Substitutions in a minibinder against arginine decarboxylase

The target is arginine decarboxylase from Alteromonadaceae.

Target sequence: MSTTPFHIEPFRNCILVTLRGKWDMSTNIQYLAKLSDCLKTRKGRPFHLFVDMRGWQVPNSDTFNQIKAPIKLDRRSQLSETWLEDDETDVEHIAQKFFKSPQINLGFELERTQNISEFIAHCEEKADKIVIDYVRTWIGT

Starting binder sequence: DDDDYEVLSPMSEKFEEFPDGSTGIVFARKIIDKNGKIKFKAYVLYKEKDDEEFDLSTFIYPANGNYVTVYFPYGNPITVKVQ

Structure prediction before any mutation:
């Protein structure tokens, strides 16, 4: 069975996102459309975004340069964003754009982590035990 | 909804910069829904000249032939050949 490139799972006041593999533009636009729809269903309810991106490699800069501005996402109710990366994750150019984004005016910072223990510790600062038990199952602990 | 269809074609794309400085981008592909009906699913990006971000919208169209036409508020429509 081929690896699913992304999965978006709302759970209580969190959104759990899994990103895998090397994407092309088609995958990127499909993901952004699904994420956008998911964010709209929040209808202003606050949420934390937890992203497991181990092994994820984003489209190269040529793909991003064809879309010369960011795509609008409704992050107004987003309280945090936490990333789980590994040695195969290749996202530095996206991370640099995130720090330059108008989203800084939304009052949260991106928290990048490089291992499961660090990721869980950051999620524990944001979510209750029921969610953290689910997160542990989701990421394989 | 998003999981109620199968993909029948690769993604086709077309970009236009309109005379007023706005930009339209259409990604489209052929799908078959749960009822066996063939349709086009389009992902549409639009940005006005003075906006900082693209709006992203998704549309479903009946599949009459291999072309889908997307209308924009201030620009000419974009027609994409879908294969």
């Amino acid at each position: 069975m081929s690896t699913t490139p992304f999965h978006i799972e709302p759970f209580r006041n969190c959104i759990l996102v899994t990103l895998r593999g090397k994407w092309d533009m088609s995958t990127n636009i499909q993901y952004l459309a699904k994420l956008s729809d998911c964010l709209k269903t929040r209808k202003g309810r606050p949420f934390h975004l937890f992203v497991d991106m181990r092994g994820w490699q984003v489209p190269n800069s040529d793909t991003f340069n064809q879309i010369k501005a960011p795509i609008k996402l409704d992050r107004r109710s987003q309280l945090s964003e936490t990333w789980l990366e590994d040695d195969e994750t290749d996202v530095e150019h996206i991370a640099q754009k995130f720090f330059k984004s108008p989203q800084i005016n939304l009052g949260f910072e991106l928290e990048r982590t490089q291992n499961i223990s660090e990721f869980i510790a950051h999620c524990e600062e944001k979510a209750d035990k029921i969610v953290i038990d689910y997160v542990r199952t989701w990421i394989g602990t | 909804d998003d999981d109620d269809y199968e993909v029948l074609s690769p993604m086709s794309e077309k970009f236009e910069e309109f005379p007023d400085g706005s930009t339209g981008i259409v990604f489209a592909r052929k799908i078959i829904d749960k009822n066996g009906k063939i349709k086009f699913k389009a992902y549409v990006l639009y940005k006005e000249k003075d906006d900082e971000e693209f709006d992203l919208s998704t549309f479903i169209y009946p599949a009459n032939g291999n072309y889908v036409t997307v209308y924009f508020p201030y620009g000419n429509p974009i027609t994409v050949k879908v294969q």

All structures and binding effects are computed rather than measured, and may be mistaken.

Design 1. The mutant is E52I+L56T, and its predicted classification is strongly affinity-reducing against the baseline, the best design so far (here the starting binder). Binder L56, on strand 5, sits against target I29, L32, A33 and I71, while loop residue E52 only grazes target A69 and P70. The mutant cannot be placed reliably on the target. A smaller, polar threonine probably suits that hydrophobic patch poorly, but the effects of the two substitutions cannot be separated. Neither is kept.

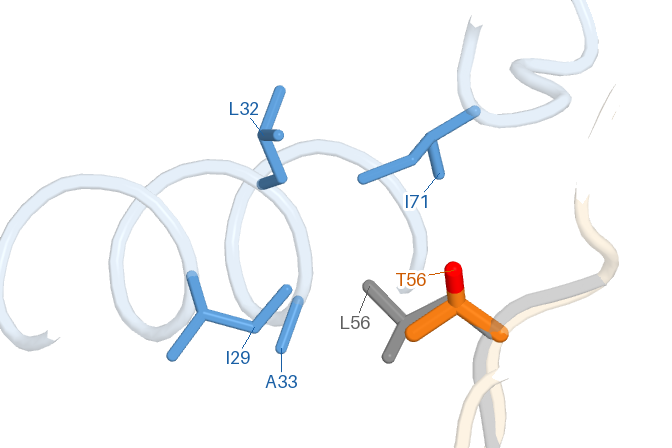
L56T is laid onto the earlier pose, with the old side chain gray, the new one orange, and target I29, L32, A33 and I71 blue. Here and below, any dashes link polar atoms that lie close in one sampled model; the text goes by what most predictions agree on, which may be fewer bonds.

Design 2. E53S, applied to this binder, yields predicted binding equivalent to the baseline. Serine lies against target P70 and K72 just as glutamate does, suggesting that this loop position needs neither length nor negative charge. E53 stays.

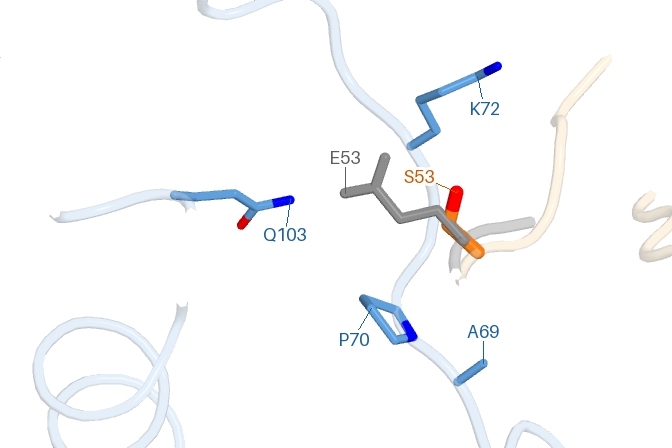
E53S is shown with target A69, P70, K72 and Q103.

Design 3. Introduced into this binder, F54L is a neutral change for predicted binding. Leucine retains this loop residue's packing against target I67, A69 and I71 and its backbone hydrogen bonds to target P70 and K72. Binder L45 loses target I67 and binder E53 loses target P70, at no evident cost. The ring appears dispensable, but the baseline keeps F54.

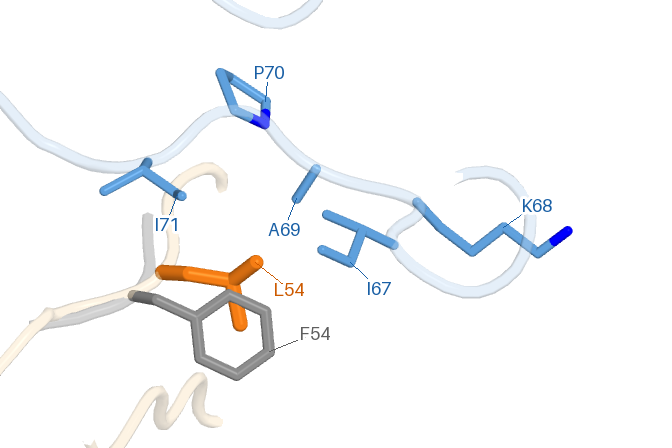
F54L is shown with target I67 through I71.

Design 4. R29Y on the binder leaves modelled binding flat against the baseline. Binder R29, on strand 3, hydrogen-bonds to target Q30, whereas tyrosine finds no stable partner. Elsewhere, binder E52 and E53 reach target P102, and E53 hydrogen-bonds to target S101. Either the lost bond matters little or these gains offset it. The substitution is not retained.

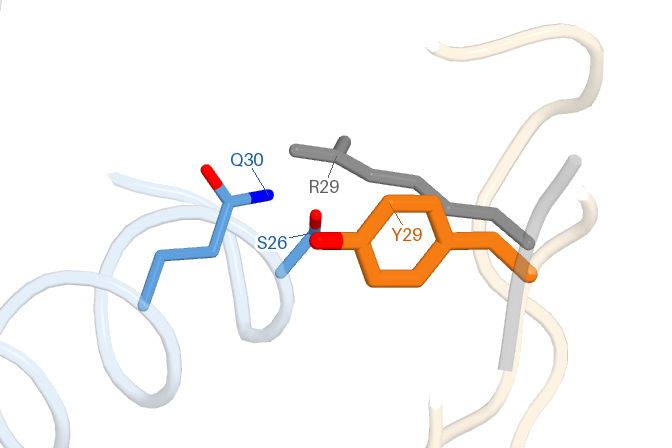
R29Y is shown with target S26 and Q30.

Design 5. Relative to the baseline, P77K does not alter the predicted association. Neither proline nor lysine at this strand 7 position makes a lasting contact with the target, so the added charge has no evident partner there. P77 stays.

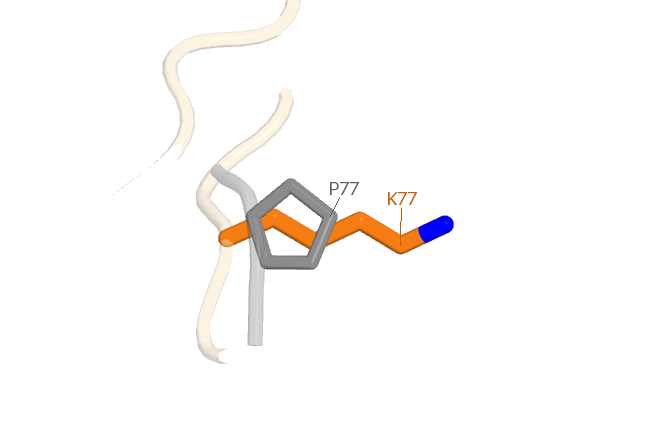
P77K is shown with no target residue near enough to draw.

Design 6. The Y43N variant's computed affinity is lower than the baseline's. Binder Y43, on strand 4, covers I29, Q30 and A33 of a target helix, while the shorter, polar asparagine reaches only I29. Reduced coverage of this helix is the likely cause, and the substitution is dropped.

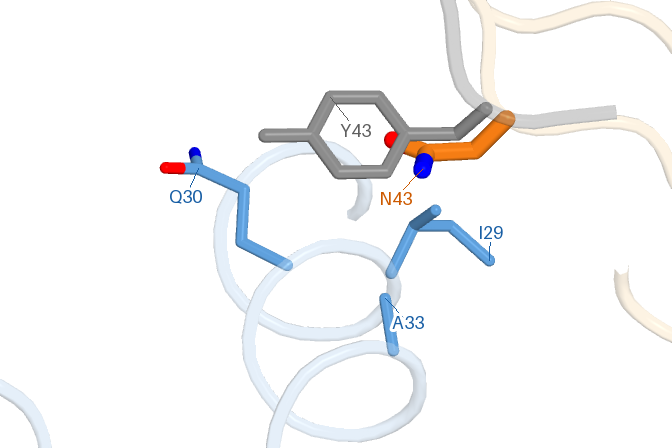
Y43N is shown with target I29, Q30 and A33.

Design 7. The mutant is L56I, and its predicted classification is affinity-enhancing. Isoleucine keeps the contacts with target L32, A33 and I71 but gives up target I29, while binder F27 gains target I67. Branching nearer the backbone may suit the strand or the shape of the patch, although the contacts alone do not explain the gain. L56I enters the baseline.

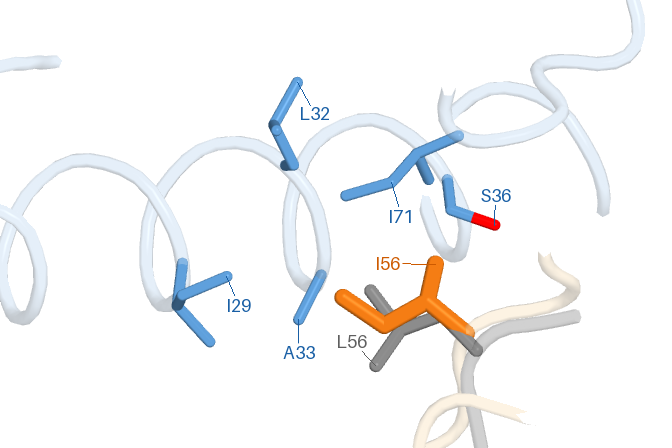
L56I is shown with target I29, L32, A33, S36 and I71.

Design 8. E52P, applied to this binder, yields a design expected to bind about as well as the baseline. Glutamate only skims target A69, P70 and P102, and proline skims the first two. Binder I56 also loses its contact with target L32. This peripheral loop position seems to tolerate lost charge and a stiffer backbone, but E52P is not adopted.

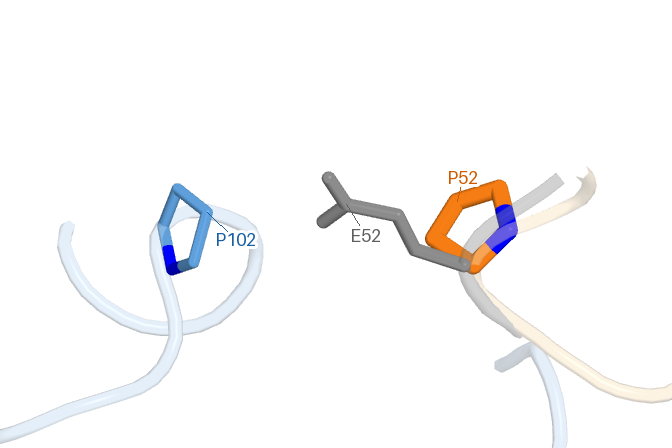
E52P is shown with target P102.

Design 9. Introduced into this binder, D2E is neutral for modelled binding. In the baseline, binder D2 has no persistent target contact. The longer glutamate lies against target K34 and forms a salt bridge with it, and binder M11 gains target Q30. A salt bridge near a chain end may barely repay the cost of ordering and desolvating its partners. D2 stays.

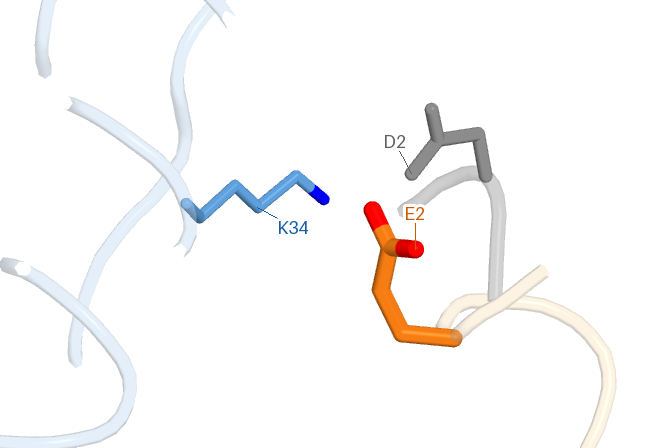
D2E is shown with target K34, the old binder laid onto the new pose.

Design 10. E13H+Y43I on the binder moves predicted binding up from the baseline. On strand 2, E13's hydrogen bond to target Q66 gives way to glancing histidine contacts with target M25 and Q66. Binder I43 covers target I29, Q30 and A33, as tyrosine does and asparagine does not. The backbone of binder I56 gains a hydrogen bond to target K40, binder M11 shifts from target S26 to Q30, and binder F27 loses target I67. Neither substitution can be credited alone, and both are carried forward.

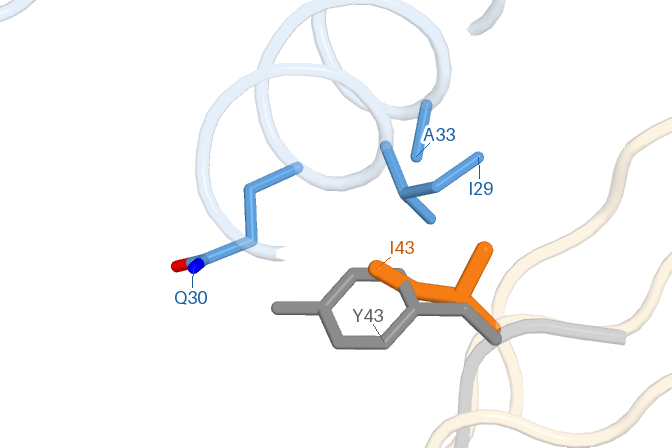
Y43I is shown with target I29, Q30 and A33.

Design 11. Relative to the baseline, F15I+R29Q leaves the computed association about the same. Binder F15, on strand 2, rests on target Q66, whereas isoleucine only brushes target I67. Glutamine reduces R29's hydrogen bond with target Q30 to a marginal contact. Binder I25 and L45 lose target I67, and binder K47 loses target A69. New packing of binder M11 on target S26 and I29, and of binder F27 on target I67, may compensate. Neither substitution is kept.

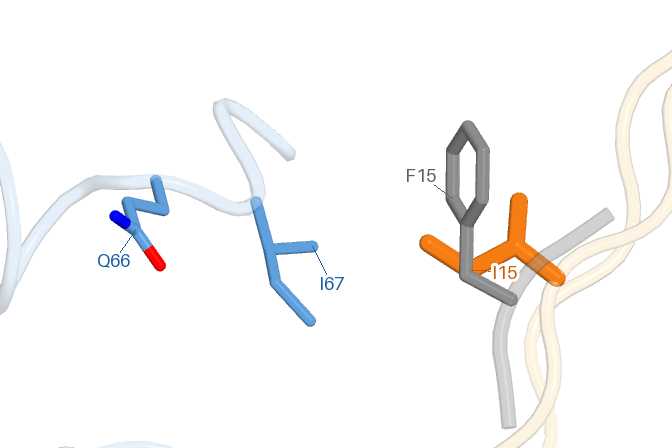
F15I is shown with target Q66 and I67.

Design 12. The F54Y variant's predicted affinity is seemingly the same as the baseline's. Tyrosine preserves the packing against target I67, A69 and I71 and the backbone pairing with target P70 and K72, while binder M11 regains target S26. With leucine also tolerated, the position appears to accept various bulky, largely nonpolar side chains. F54 stays.

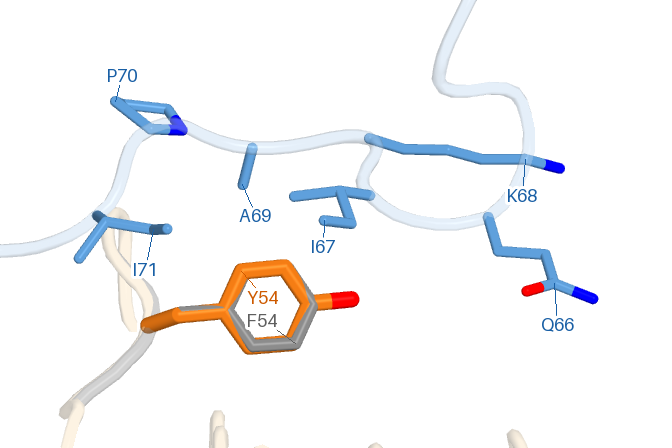
F54Y is shown with target Q66 through I71.

Design 13. The mutant is I56L, and its predicted classification is affinity-reducing. Leucine still touches target L32, A33 and I71, but the backbone hydrogen bond to target K40 disappears. Binder I25 loses target I67, while binder M11 and R29 gain packing on target S26 and Q30, respectively. Isoleucine is also preferred in design 7, without the K40 bond, so side-chain shape is the more consistent explanation. I56 stays.

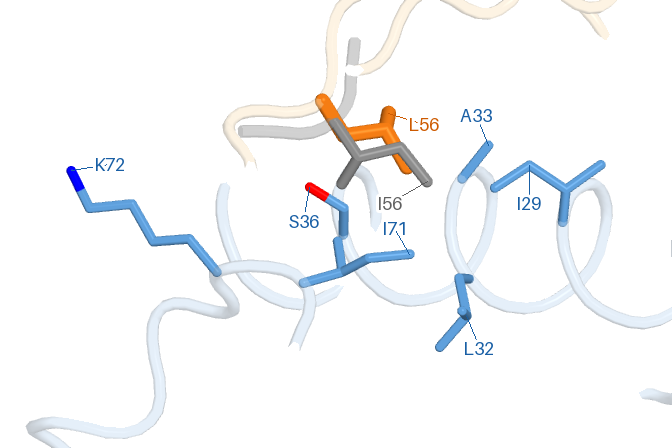
I56L is shown with target I29, L32, A33, S36, I71 and K72.

Design 14. M11F, applied to this binder, yields a binder predicted to be looser than the baseline. Both side chains at this loop position contact target Q30, but binder I56 loses its backbone bond to target K40. A rigid ring may adapt less well than flexible methionine, though the local contacts do not show why the design suffers. M11 is retained.

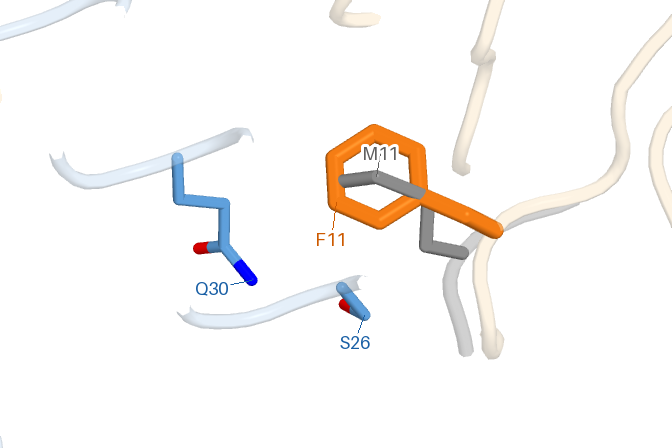
M11F is shown with target S26 and Q30.

Design 15. Introduced into this binder, F15K is a neutral change for computed binding. Lysine trades packing on target Q66 for a hydrogen bond to the backbone of target I67. Binder M11 and R29 gain target S26, and binder L45 gains target I29, while binder I25 and L45 lose target I67 and binder K47 loses target A69. These exchanges appear to balance, and F15 stays.

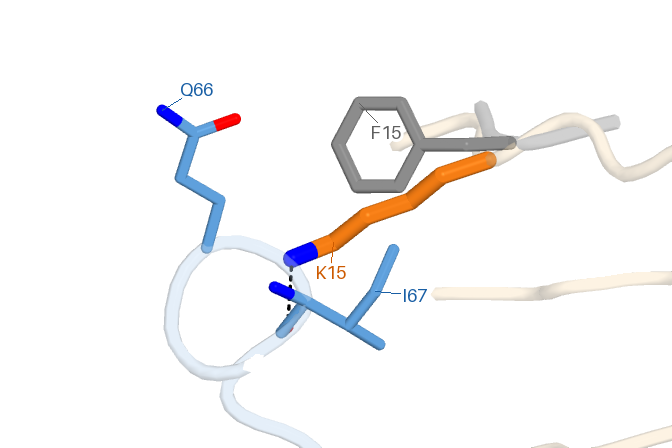
F15K is shown with target Q66 and I67.

Design 16. R29W on the binder moves predicted binding up from the baseline. In place of arginine's hydrogen bond to target Q30, tryptophan hydrogen-bonds to target S26 and lies across target S26, I29 and Q30. Binder M11 moves from target Q30 to M25 and S26, and binder L45 gains target I29. The bond from binder I56 to target K40 is lost, so it appears inessential. Tyrosine brings no gain here in an earlier baseline, which suggests that the indole's size and NH placement matter more than aromaticity alone. R29W is kept.

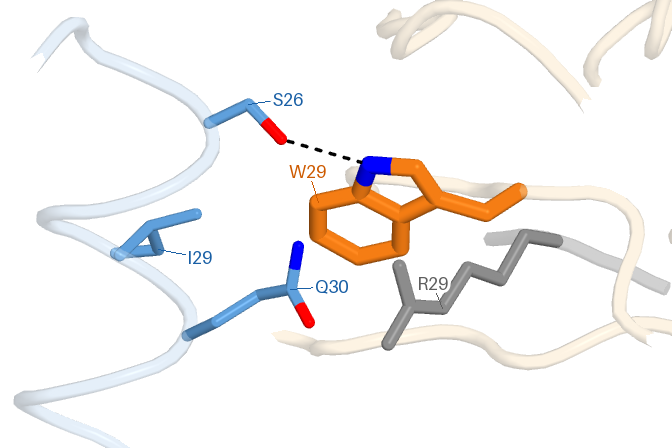
R29W is shown with target S26, I29 and Q30.

The best design overall is E13H+R29W+Y43I+L56I. It is predicted to bind far better than the starting binder, and its interface is modelled with confidence.

Final binder sequence: DDDDYEVLSPMSHKFEEFPDGSTGIVFAWKIIDKNGKIKFKAIVLYKEKDDEEFDISTFIYPANGNYVTVYFPYGNPITVKVQ

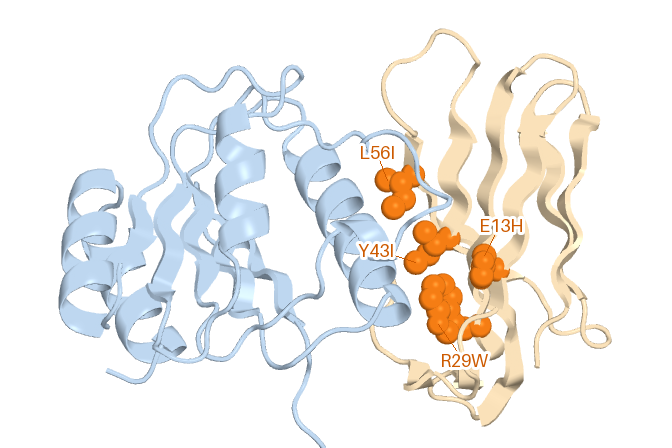
The final complex is shown with the target pale blue, the binder pale orange, and the side chains that differ from the start as orange spheres.

The predictions favor a binder that lays mostly nonpolar side chains across two target regions, the helix from M25 to A33 and the loop from Q66 to K72. Against the helix, they prefer tryptophan at binder position 29, which combines broad packing with a hydrogen bond, and isoleucine over leucine at 56. Binder position 43 appears to need enough nonpolar surface to span target I29, Q30 and A33, as isoleucine and tyrosine do. Binder I25, F27 and L45 extend this hydrophobic face, although alternatives there are untested.

Along the target loop, binder position 54 pairs its backbone with target P70 and K72 and accepts phenylalanine, leucine or tyrosine. Binder D3 and D55, also untested, form salt bridges with target K34 and K72, respectively. The single substitutions tried at binder positions 2, 15, 52, 53 and 77 bring no predicted gain, even when they add a salt bridge or hydrogen bond. The predictions argue against a short polar residue at binder position 43, phenylalanine in place of M11, and probably threonine at 56, which is tested only alongside E52I.